Engineer: The target is a rhodanese from a Flavobacteriaceae bacterium: MDLDQDKWLKKFNHSKNSKIIDVRTPQEFQEFRIPNSVNVDFYDPQNFIKKITPLNKEAYYFLYCKSGVRSNNSCTIMKDMGFKNVYNLVGGISDWSGEVLK

The starting nanobody is: DVQLVESGGGLVHPGGSLRLSCAASGRRISIYPMGWFRQAPGKDREFVAAISESGDSTYYADSVQGRFTISRDNDKNSVYLQMNSLKPEDTAVYYCAAGLHDRDLRKDSWYAYWGRGTQVTVSS

How does it sit?

Analyst: All structures and binding outcomes here are predictions, with no measurements behind them. Numbering is sequential along each chain, not an antibody scheme.

In the binder's CDR3, Leu100 rests on a hydrophobic patch of target Phe42, Pro45, Phe48, Ile49 and Ile77, while other loop residues reach target Tyr43, Gln46 and Asn73. In CDR1, Arg27, Ile31 and Tyr32 gather around Asp80, on a target helix.

Engineer: We begin with R28N. Binder Arg28 only grazes target Asp80. What happens?

Analyst: The substitution is computed to be neutral, so the start remains the current lead. Asparagine grazes the same residue, suggesting the charge contributes little.

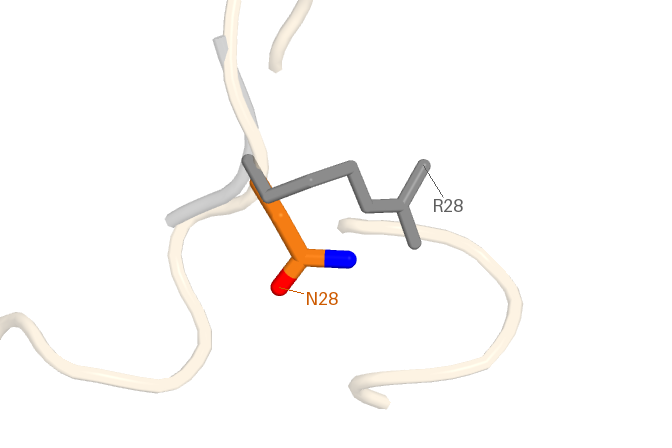
R28N, with the old side chain gray and the new orange; target residues, otherwise blue, are too distant to appear. Dashes in these pictures mark polar contacts in a single prediction; some don't hold up in repeat predictions, and the text doesn't count them.

Engineer: What about L100I with Y113W? Leu100 covers the hydrophobic patch, and Tyr113 leans on target Ile49.

Analyst: The pair is computed to be unfavorable. Tryptophan keeps target Ile49, but isoleucine misses target Phe48. Branching nearer the backbone may shorten its reach, though either substitution could be responsible.

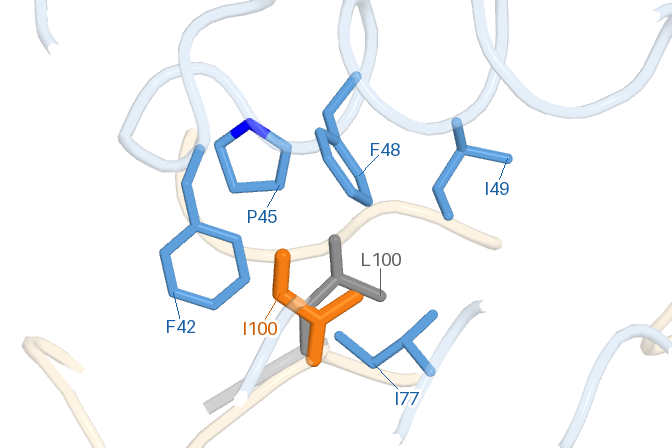
L100I with target Phe42, Pro45, Phe48, Ile49 and Ile77.

Engineer: Next come Y32L, L100I and H101E. Leu100 sits on the patch, Tyr32 hydrogen-bonds to target Asp80, and His101 touches target Phe42 and hydrogen-bonds to Asn73.

Analyst: This is computed to be strongly unfavorable. No reliable binding arrangement emerges, so contacts cannot explain it.

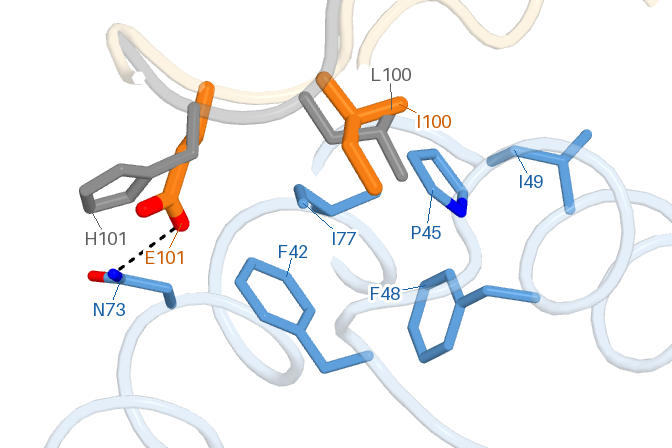
L100I and H101E with target residues including Phe42, Phe48 and Asn73.

Engineer: And I31Y alone, where isoleucine lies against target Asp80?

Analyst: It is computed to be very unfavorable. The nanobody can no longer be placed with confidence, leaving the cause unclear.

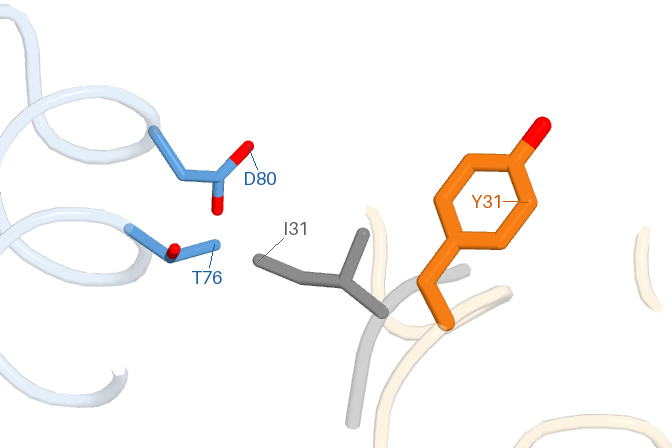
I31Y beside target Thr76 and Asp80.

Engineer: How does H101M fare? The histidine touches target Phe42 and hydrogen-bonds to Asn73.

Analyst: Computed to be favorable, it becomes the current lead. Methionine keeps target Phe42 and gives up Asn73. A flexible, nonpolar chain probably suits this aromatic edge well enough to outweigh the lost hydrogen bond.

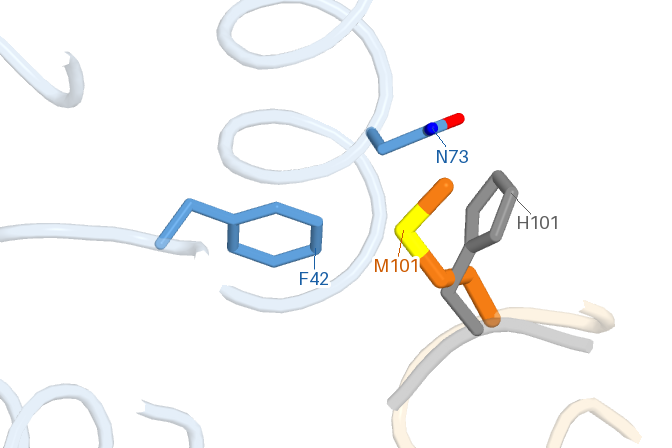
H101M with target Phe42 and Asn73.

Engineer: On that background, what of I31V and Y113G? Ile31 meets target Asp80, and Tyr113 meets target Ile49.

Analyst: Together they are computed to be highly unfavorable, with no dependable placement. Glycine removes the ring covering target Ile49 and loosens the backbone, a plausible cost that cannot be separated from valine's.

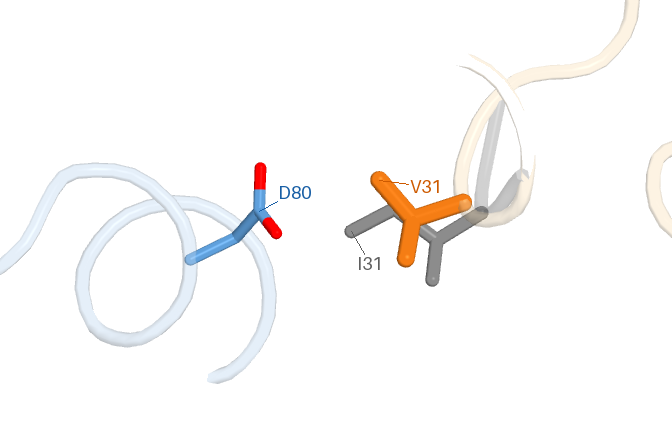
I31V overlaid on the earlier design's pose, near target Asp80.

Engineer: This round pairs E53K with W110M. Glu53, in CDR2, has no stable target contact, while Trp110 rests on target Tyr43.

Analyst: The result is computed to be favorable, and both join the current lead. Lys53 brushes target Asn73, Met110 settles against target Pro45, and binder Arg27 now presses on target Asp80. Methionine may fit the nonpolar proline ring well, or the charge reversal may help; neither is tested alone.

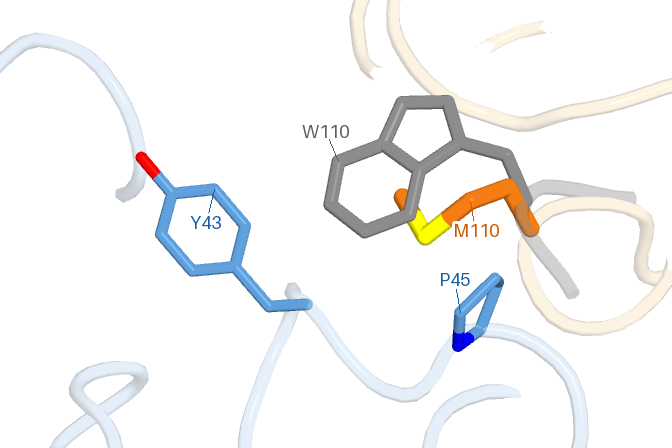
W110M with target Tyr43 and Pro45.

Engineer: What about R27K, I31V and S109D? Arg27 forms a salt bridge with target Asp80, Ile31 contacts target Thr76 and Asp80, and Ser109 skims target Pro45.

Analyst: The trio is computed to be strongly unfavorable. Yet Lys27 and Val31 keep those contacts, and Asp109 skims target Pro45 and Gln46, so the contacts do not explain the drop.

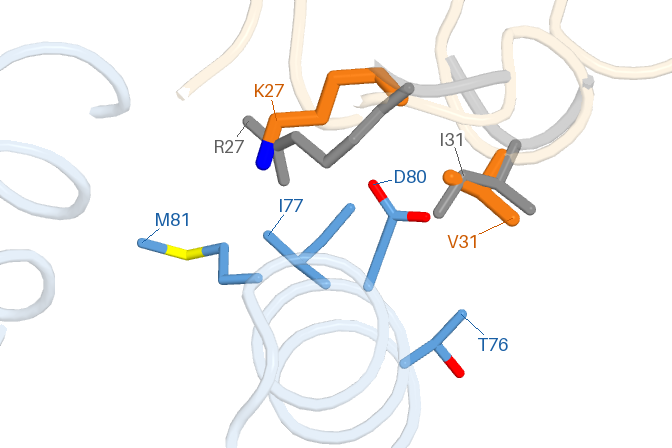
I31V and R27K with target Thr76, Ile77, Asp80 and Met81.

Engineer: Suppose I31Y goes into the current lead, where Ile31 touches both target Thr76 and Asp80?

Analyst: That is computed to be unfavorable. Tyrosine meets the same two residues, so its extra bulk gains no new partner, but the reason for the loss is not evident.

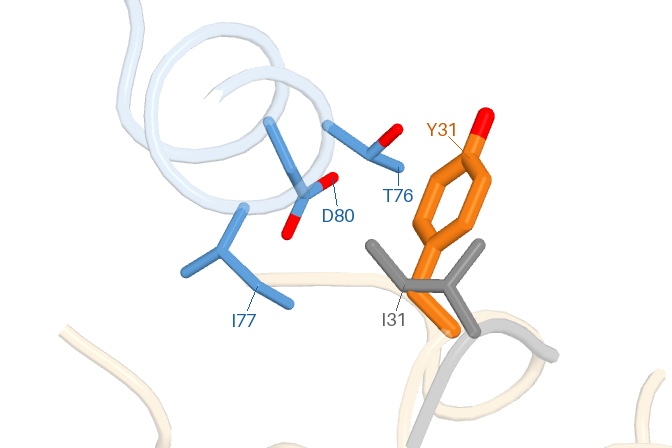
I31Y with target Thr76, Ile77 and Asp80.

Engineer: Now R27K, I31W and Y113R. Arg27 pairs with target Asp80, Ile31 meets target Thr76 and Asp80, and Tyr113 covers target Ile49.

Analyst: This round is computed to be very unfavorable, and the binding geometry is uncertain. A charge beside the target's nonpolar Ile49 might contribute, but no single substitution can be blamed.

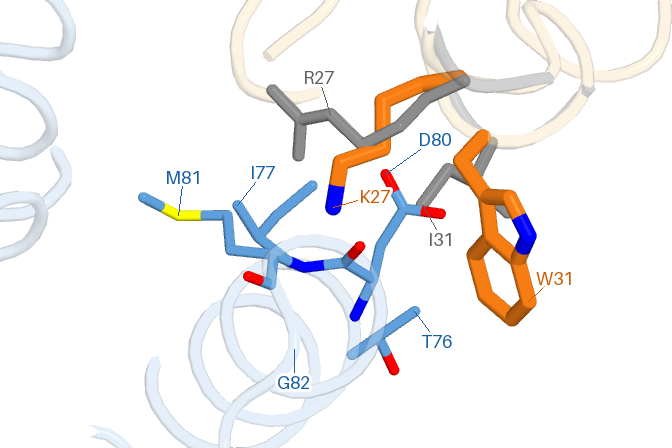
R27K and I31W overlaid on the earlier pose, with target residues including Thr76, Asp80 and Met81.

Engineer: How about R103V with Y111N? Arg103 lies along target Tyr43, and Tyr111 makes a backbone hydrogen bond to target Gln46.

Analyst: They are computed to be sharply unfavorable, yielding no trustworthy complex. Valine may be too short to reach the target's ring, or replacing Tyr111 may unsettle CDR3.

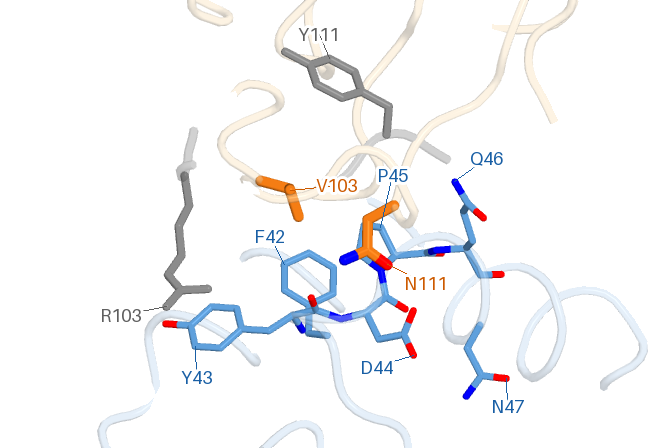
Y111N and R103V overlaid on the earlier pose, with target Phe42 through Asn47.

Engineer: What does R28N do in the current lead, where Arg28 has no lasting target contact?

Analyst: It is computed to be neutral and is not kept. Asparagine finds no steady partner either, which probably explains the indifference.

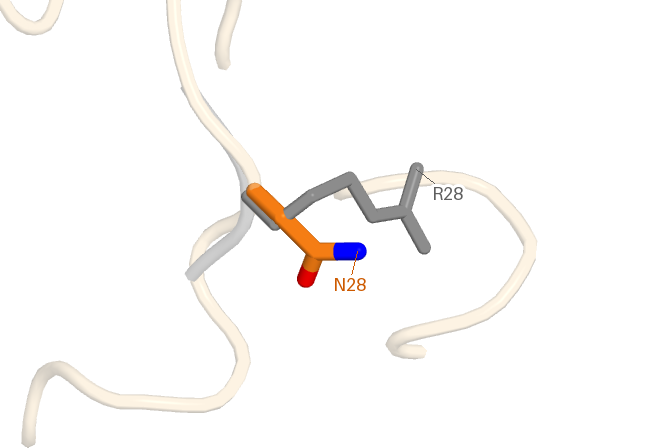
R28N, with no target residue near enough to draw.

Engineer: And R103P with Y111S? The old residues supply the contact with target Tyr43 and the backbone bond to target Gln46.

Analyst: The combination is computed to be highly unfavorable. No convincing arrangement emerges. Proline restricts the backbone and serine removes a large ring, so either might alter the loop's shape.

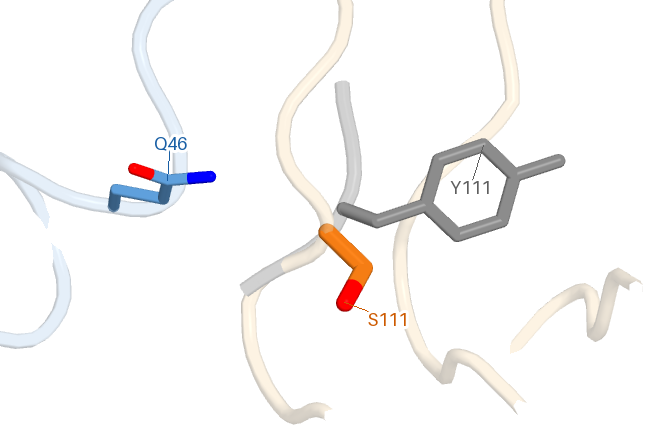
Y111S overlaid on the earlier pose, beside target Gln46.

Engineer: Next are Y32D and R103K. Tyr32 touches target Ile77 and hydrogen-bonds to Asp80, while Arg103 meets target Tyr43.

Analyst: These are computed to be unfavorable by a wide margin. Lys103 retains target Tyr43, but Asp32 has no stable contact, and binder Arg27 fits less closely against target Asp80. Losing the ring and bringing a negative charge near that acidic residue are likely costs, although lysine may contribute.

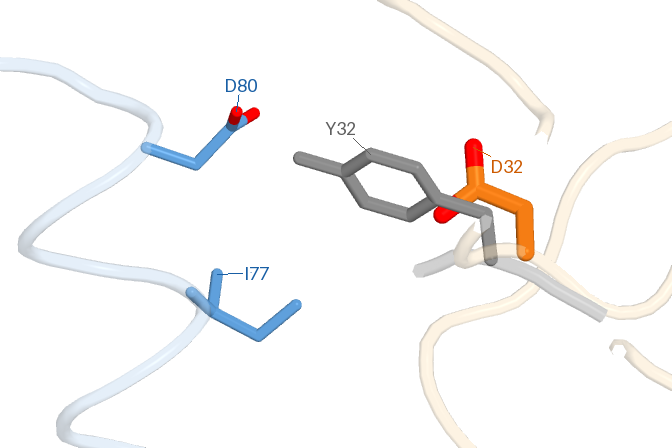
Y32D with target Ile77 and Asp80.

Engineer: What of Y32G with Y113K? The first tyrosine engages target Ile77 and Asp80, the second target Ile49.

Analyst: Replacing both is computed to be strongly unfavorable. Gly32 loses its contacts, and Lys113 scarcely reaches target Ile49. Binder Ile31 picks up target Ile77, but Arg27 loses its salt bridge to target Asp80. The rings probably provide surface that these replacements cannot.

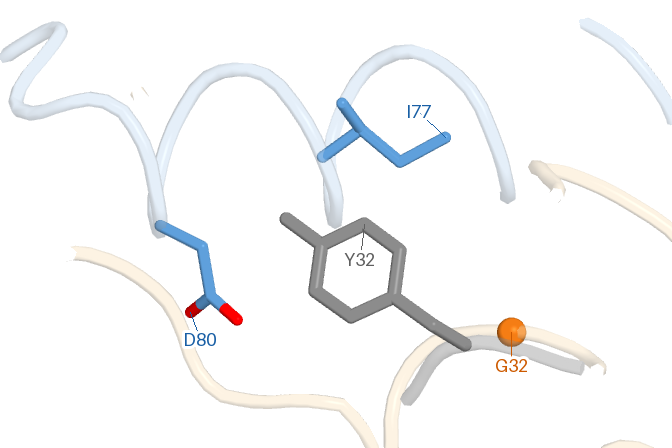
Y32G with target Ile77 and Asp80.

Engineer: How about R28N, I29F and I31Y? Arg28 and Ile29 have no steady target partners, and Ile31 meets target Thr76 and Asp80.

Analyst: The set is computed to be favorable and becomes the current lead. Asn28 makes a backbone hydrogen bond to target Asp80, Tyr31 keeps target Thr76 and Asp80, and Phe29 has no stable target contact. In CDR3, Asp108 gains a backbone hydrogen bond to target Gln46, and Ala112 reaches target Ile49.

Alone, R28N is neutral and I31Y unfavorable, so the gain seems to need Phe29 or the combination, perhaps through a reshaped CDR1.

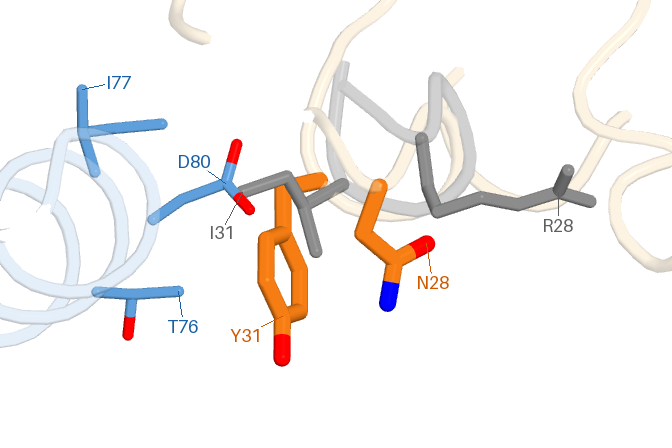
I31Y and R28N with target Thr76, Ile77 and Asp80.

Engineer: And R27K with R103M? Arg27 now rests against target Asp80 and Met81, and Arg103 against target Tyr43.

Analyst: That pair is computed to be unfavorable. Met103 keeps target Tyr43, while Lys27 loses target Met81 and only brushes Asp80. Arginine's broad, flat tip may cover this helix better, though the substitution at 103 could also matter.

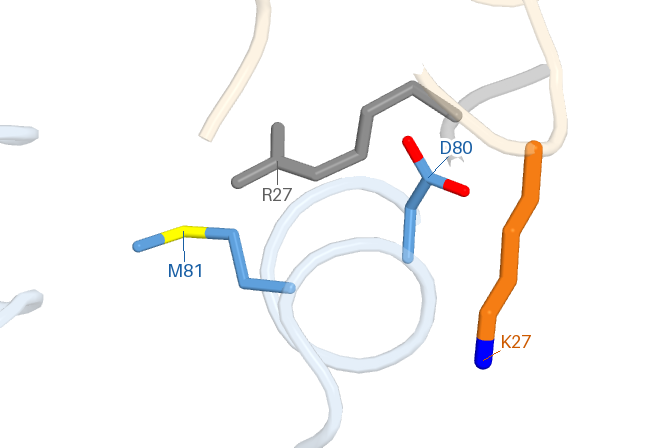
R27K with target Asp80 and Met81.

Engineer: Which design comes out best overall?

Analyst: The one carrying R28N, I29F, I31Y, E53K, H101M and W110M. Its binding is computed to be far more favorable than the start's, with a confidently modelled interface: DVQLVESGGGLVHPGGSLRLSCAASGRNFSYYPMGWFRQAPGKDREFVAAISKSGDSTYYADSVQGRFTISRDNDKNSVYLQMNSLKPEDTAVYYCAAGLMDRDLRKDSMYAYWGRGTQVTVSS

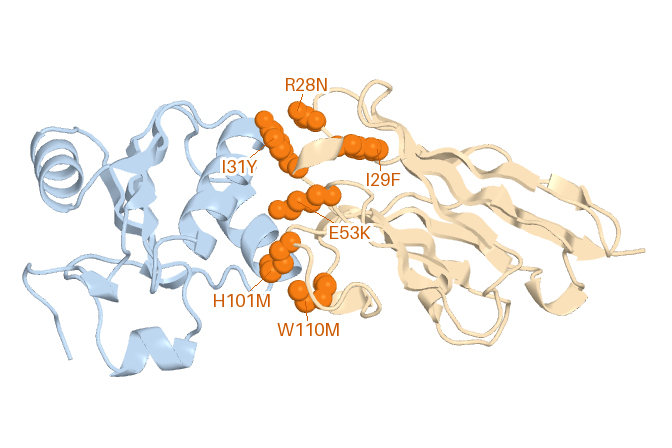
The final complex, with the target pale blue, the binder pale orange and side chains differing from the start as orange spheres.

Engineer: What does this target want from a binder?

Analyst: The predictions favor nonpolar coverage of its hydrophobic patch: binder Leu100 in the middle, Met101 against target Phe42 and Tyr43, Met110 on target Pro45, and Ala112 and Tyr113 over target Ile49. Only Met101 is shown to help on its own. At the rim, they favor keeping the long Arg103 along target Tyr43, and backbone hydrogen bonds from Asp108 and Tyr111 to target Gln46.

Around target Asp80, they favor binder Arg27 and the hydrogen-bonding ring of Tyr32, with Tyr31 favored only alongside Asn28 and Phe29. They disfavor designs that put lysine at 27 or isoleucine at 100, or replace Tyr32, Arg103, Tyr111 or Tyr113, though each of those warnings rests on combined substitutions.